User: What surface of the target, a Burkholderiales flavin reductase, does this minibinder cover?

Target: MNSALPTSVLRSALPFSQREFRDALGQFATGVTIITARSAEGHAVGSTVSSFNALSLAPSLVLWSLGLKANSLPVFRHCTHYAIHVLAASQKPLAELFARKGADRFSHTPHHDSEHGVPLLEGCSAVFECRNLRQHEEGDHLLFIGEVDRCEHHTDRAPLLYHSGHMHAHGFVR

Starting binder: VDDDDDEDYEFESLQPPPKNLETLGMPIGSPAFQQYMIDYAKAMLRQMKDPAERLRFTASFVRHMGRYDLLDELLAV

This is the structural model for those sequences.
């Protein structure tokens, strides 16, 4: 097709709305993660995130993204390390807590610190301890590439699932 | 109705925002919220088999919640 139209007109003439785009994205079932870090001042931060995915086996790389307007962005942009927690189905309460604006997340959450001072949450289905290797700004998000230097998993803890605007906390425990 | 995100939540996802939030209308620090988190802790402990992990989880929970009165109850789950 002839694309002589200005770029701004092409973007406004998309054949789908943002709502339609989000609904389509919602058909790709994901886990739910909480990603944690600590600021240079020692403040723990954590965010509930559903964009985590695998990237590479050699080296061991993962990816995730965070909105450019997120309150935790300055910490994640500059931290040297972070941890990605794949939540268990029974951890839907924790997913809600870490998504709550203004919440004191860590005062309700069992955790300990990694060798790098990163909060590690207890009871998760899997944990990836990551070096903050690289970031790329893409559209309205910052893409993070993490190099995994330690991981663990617990197959007896079914993961919390997210699909079509619903977190599925039961029916997977077995 | 397009951007129906709850103003109390910031869920970092491009999928539709969650519709099944159980903490909606439940202020942090309220009795209802505290009970919700206690119930969470019990559910987690029922799934944990390793005694060291159970002790670490329980100790961290009661310390951070300031609810040392729950220690024996949680260890018994």

Advisor: The binder's long loop runs past target Arg22, Thr48, Ser50 and Tyr162, while its two helices cover much of the stretch from target Ser90 to His111. All structures and binding effects here are computed and would need confirming experimentally. Each trial mutates the binder and is compared with the baseline, the best design so far.

User: Do serines in place of Asp2 and His64 make a better binder?

Advisor: No, predicted binding is about the same, so the baseline stays. Loop residue Asp2 only grazes target Arg19, and serine finds no steady partner. In the second helix, Ser64 still touches target Ser107 but trades His111 for His108.

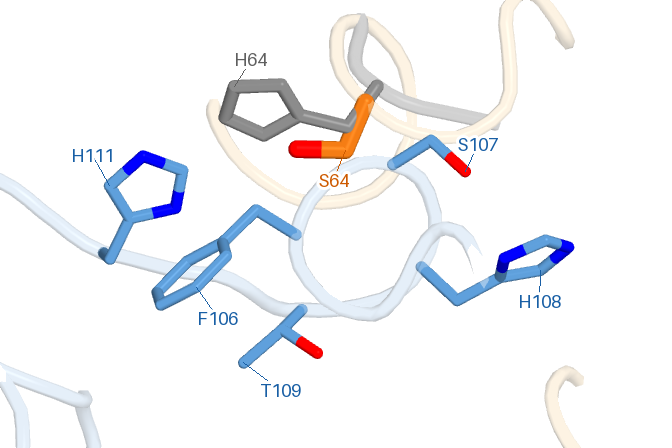
Serine (orange) in place of His64 (gray), with target Ser107, His108 and His111 (blue). In every panel, a dashed line is a polar contact in that particular model; the text counts only contacts that most of the models share.

User: Verdict on leucine in place of Asp5 and aspartate in place of Asn20?

Advisor: Beneficial in the predictions, and both enter the baseline. The contacts don't explain why: Leu5 has no steady partner, and Asp20 repeats asparagine's contacts with target Lys92, His166 and Met167.

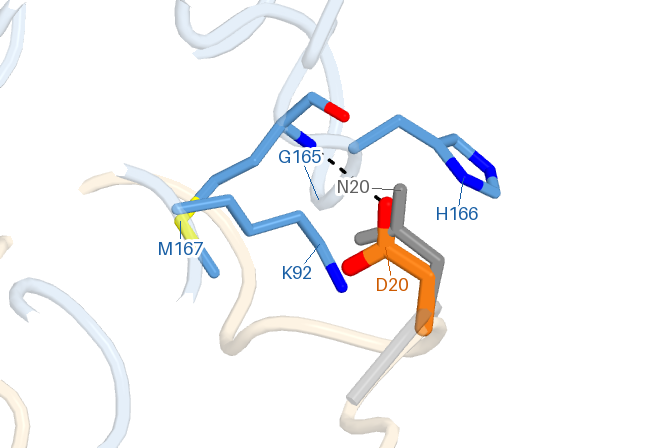
Aspartate in place of Asn20, with target Lys92, His166 and Met167.

User: Assume isoleucine in place of Tyr9. Is binding predicted to drop?

Advisor: Yes, it is, so tyrosine stays. This loop tyrosine lies against target Ala99 and Arg100, whereas isoleucine only brushes Ala99 and Lys101. The shorter, branched side chain probably cannot cover the same surface.

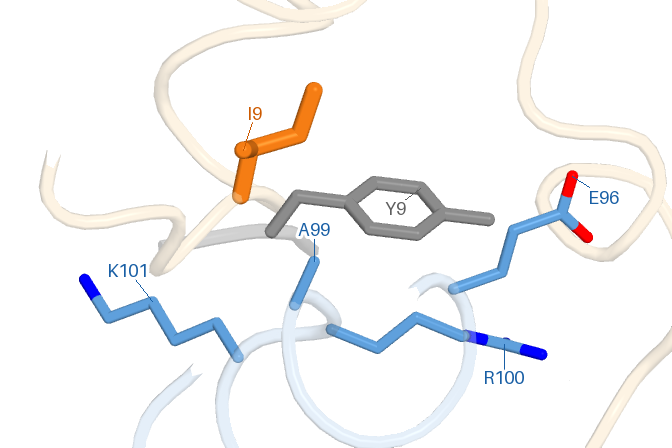
Isoleucine in place of Tyr9, with target Ala99, Arg100 and Lys101.

User: With tryptophan in place of Phe11 and threonine in place of Asp39, what happens to binding?

Advisor: Predicted binding falls sharply, and neither is kept. Binder Phe11 nestles among target Thr48, Ala99 and Tyr162, and Asp39 in the first helix touches target Arg174. Tryptophan may be too bulky, but the variant has no reliable pose to show which mutation matters.

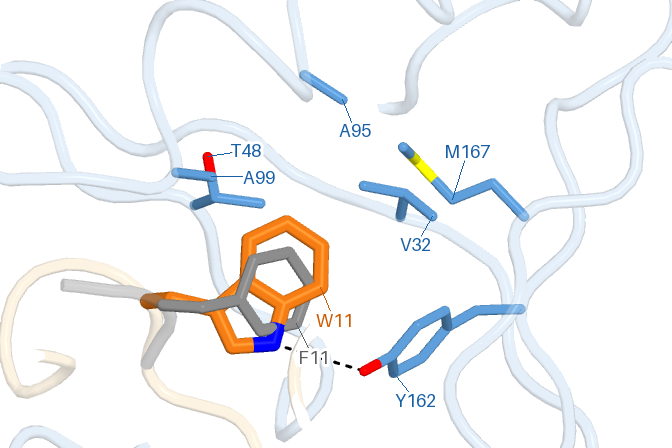
Tryptophan in place of Phe11, with target Thr48, Ala99 and Tyr162.

User: Should I prioritize valine in place of Glu12 with methionine in place of Gln47?

Advisor: No, predicted binding is far weaker, and the baseline holds. Binder Glu12 pairs its backbone with target Thr48 and Ser50 and hydrogen-bonds to the Gly67 backbone. Valine loses all this, only skimming target Leu25 and His141. Met47 touches target Arg157 but loses glutamine's hydrogen bond to Ser90. Either loss could contribute.

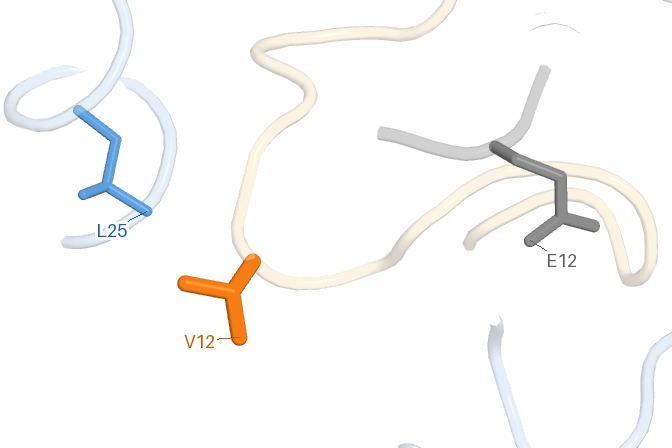
Valine in place of Glu12, with target Leu25 and the old binder overlaid on the new pose.

User: Do aspartate in place of Glu12, glutamine in place of Thr23, asparagine in place of Met44 and arginine in place of His64 improve the binder?

Advisor: Yes, predicted binding improves, and all four join the baseline. Asp12 keeps the backbone pairing and adds a hydrogen bond to target His141. Gln23 bonds to target Arg100 and the Pro93 backbone, Asn44 to target Ser90 and the Gly123 backbone, and Arg64 to the target's Thr109 backbone. These polar links plausibly help, though none can be credited alone.

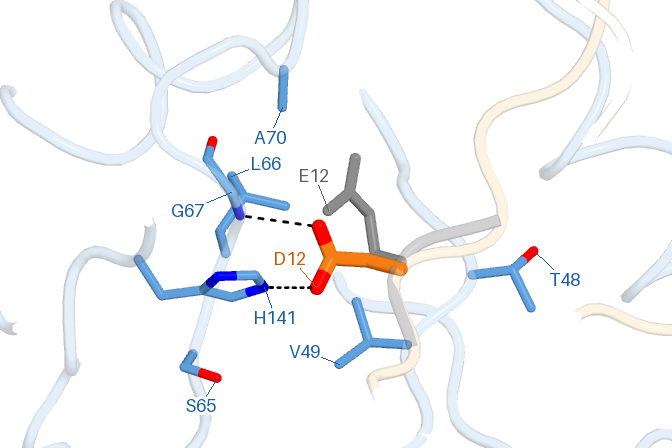
Aspartate in place of Glu12, with target Thr48, Leu66, Gly67 and His141.

User: Verdict on leucine in place of Asp20 and glutamine in place of Asn44?

Advisor: Strongly detrimental in the predictions, so neither carries forward. Leu20 loses aspartate's hold on target Lys92, His166 and Met167, while Gln44 still bonds to target Ser90 and Gly123. That suggests position 20 needs a polar side chain, though the mutations are not separated.

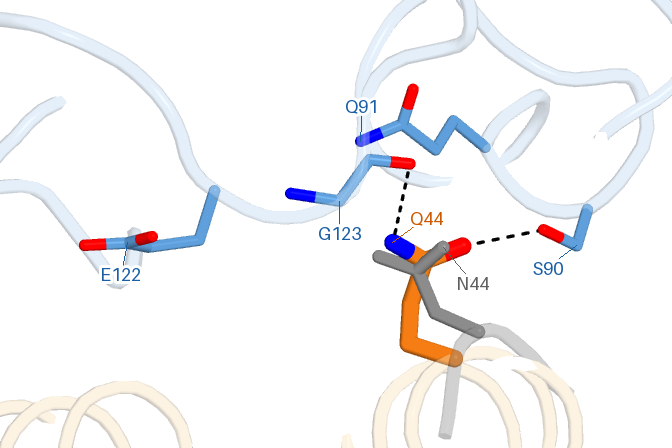
Glutamine in place of Asn44, with target Ser90, Gln91 and Gly123.

User: Assume glutamine in place of Glu7, serine in place of Met26, leucine in place of Phe33 and methionine in place of Tyr36. Is binding predicted to drop?

Advisor: Yes, steeply, and the baseline stands. Binder Glu7 barely reaches the target, and Met26 bonds through its backbone. In the first helix, Phe33 rests on target Leu97 and His108, and Tyr36 covers target Pro93 and hydrogen-bonds to Glu96. Losing both rings may be the cost, but the variant cannot be placed confidently.

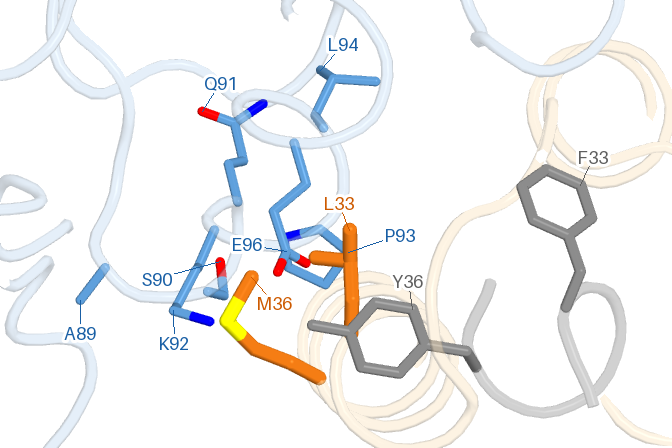
Methionine in place of Tyr36 and leucine in place of Phe33, overlaid on the earlier pose, with target Pro93, Leu94 and Glu96.

User: What happens with valine in place of Lys19 and leucine in place of Phe57?

Advisor: Predicted binding decreases, so both are dropped. Val19 retains contact with target Gly165 and His166 but cannot make lysine's hydrogen bond to the Ser164 backbone. Leu57 meets target Pro110 and Glu122, as phenylalanine does. The lost bond or the smaller helix residue could be responsible.

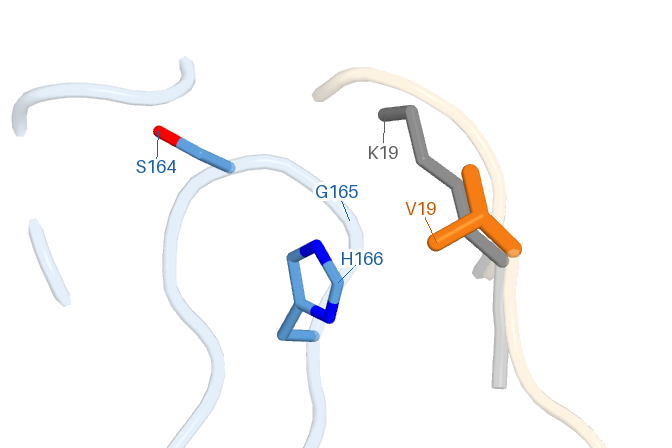
Valine in place of Lys19, with target Ser164, Gly165 and His166.

User: Should I prioritize lysine in place of Pro17 with glutamates in place of Gln47 and Met65?

Advisor: Yes, predicted binding rises, and this becomes the baseline. Lys17, like proline, hardly meets the target. Glu47 keeps the hydrogen bond to target Ser90 and brings negative charge beside Arg157, while Glu65 adds a hydrogen bond to target His108. Either glutamate might help.

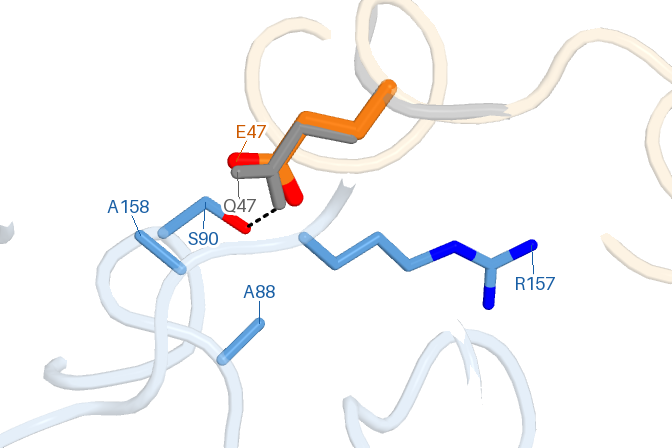
Glutamate in place of Gln47, with target Ser90 and Arg157.

User: Do arginine in place of Leu24, methionine in place of Phe33 and leucine in place of Phe61 make a better binder?

Advisor: No, a far worse one by prediction, so none is kept. The mutations remove rings from against target Leu97, His108 and Pro110, and put positive charge where leucine touches target Arg100. With no dependable pose, the cause remains uncertain.

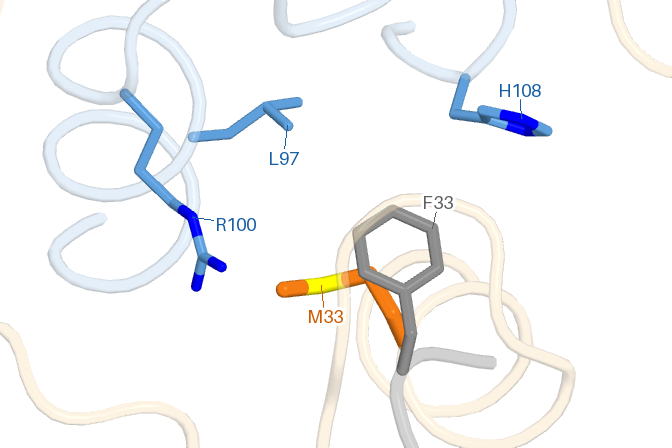
Methionine in place of Phe33, with target Leu97, Arg100 and His108.

User: Verdict on lysine in place of Leu24, arginine in place of Tyr36 and lysine in place of Glu65?

Advisor: Neutral in the predictions, leaving the baseline unchanged. Lys24 loses contact with target Arg100, but Arg36 still covers target Pro93 and forms a salt bridge with Glu96. Lys65 keeps a hydrogen bond to target His108. Gains and losses may cancel.

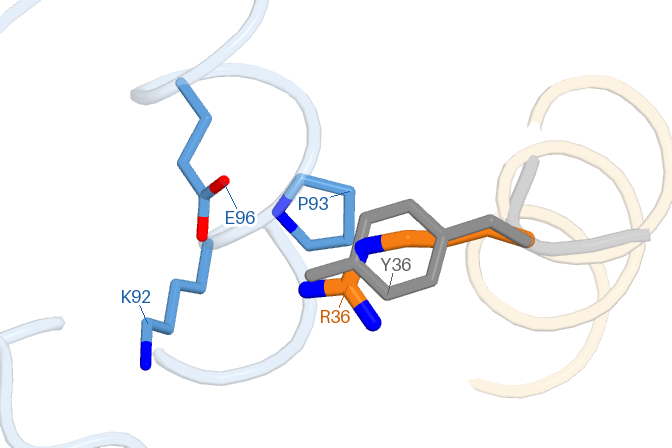
Arginine in place of Tyr36, with target Lys92, Pro93 and Glu96.

User: Assume tyrosines in place of Glu10 and Ala43, and valines in place of Ser13 and Leu14. Is binding predicted to drop?

Advisor: Yes, by a lot, and the baseline remains. Tyrosine cannot reproduce Glu10's salt bridge with target Arg105, nor valine Ser13's hydrogen bond to target Ser50. Binder Leu14 touches target His141, and Ala43 grazes Ser90. The polar losses are plausible causes, but no trustworthy pose emerges.

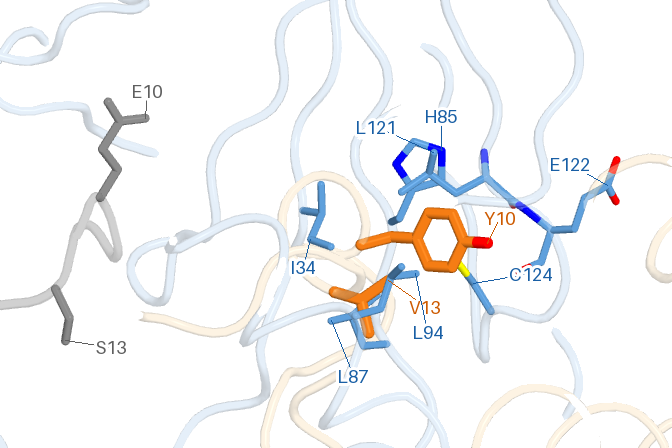
Tyrosine in place of Glu10 and valine in place of Ser13, overlaid on the earlier pose, with target Leu87, Leu94 and Glu122.

User: What happens with histidine in place of Tyr40?

Advisor: Predicted binding falls a long way, so tyrosine stays. From the first helix, it spans target Gln91, Pro93 and Leu94, while histidine reaches only Pro93. The smaller, more polar ring probably covers this largely nonpolar patch poorly.

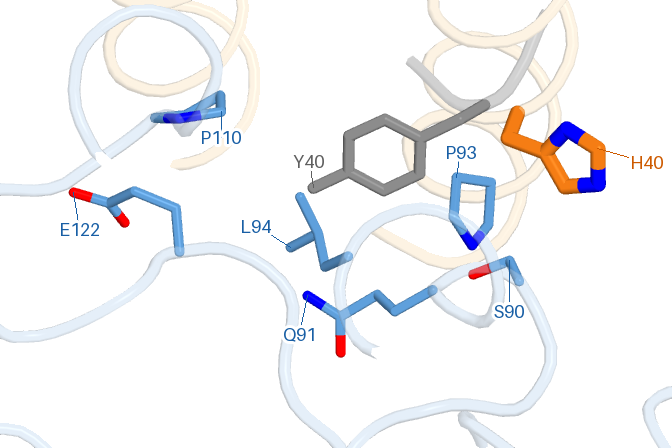
Histidine in place of Tyr40, with target Gln91, Pro93 and Leu94.

User: Should I prioritize phenylalanine in place of Leu24?

Advisor: Yes, predicted binding rises, and it joins the baseline. Leucine touches only target Arg100, whereas phenylalanine also reaches Glu96 and Ala99. Its broad face likely suits the hydrocarbon portions of those side chains.

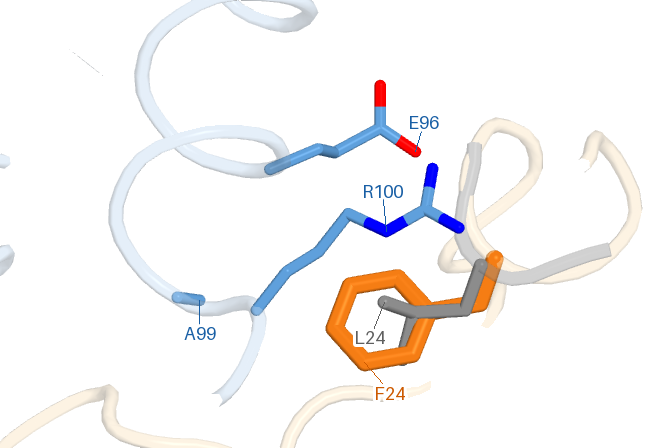
Phenylalanine in place of Leu24, with target Glu96, Ala99 and Arg100.

User: Which design is best overall, and what does this target want?

Advisor: That last design, predicted to bind far better than the start: VDDDLDEDYEFDSLQPKPKDLEQFGMPIGSPAFQQYMIDYAKANLREMKDPAERLRFTASFVRREGRYDLLDELLAV

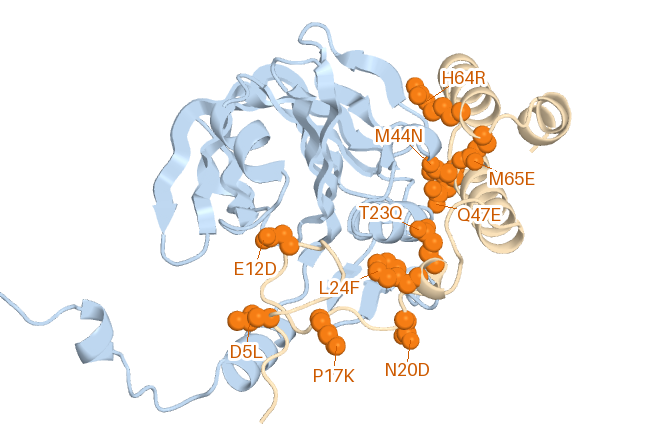
The final complex, with the target pale blue, the binder pale orange and changed side chains as orange spheres.

The predictions most clearly favor aromatic rings, supported by single mutations: binder Tyr40 over target Pro93 and Leu94, Phe24 against target Arg100, and Tyr9 over isoleucine, although Tyr9 has no steady contact in the final model.

Less certainly, since these changed in groups, they favor keeping binder Phe11 and Phe33, acids at positions 10 and 12, a short polar residue at 20, and hydrogen-bonding side chains at 13, 19, 23, 44 and 47. Binder positions 36, 64 and 65 appear more tolerant.

They argue against shrinking the interface rings or replacing the loop's polar anchors with valine or leucine.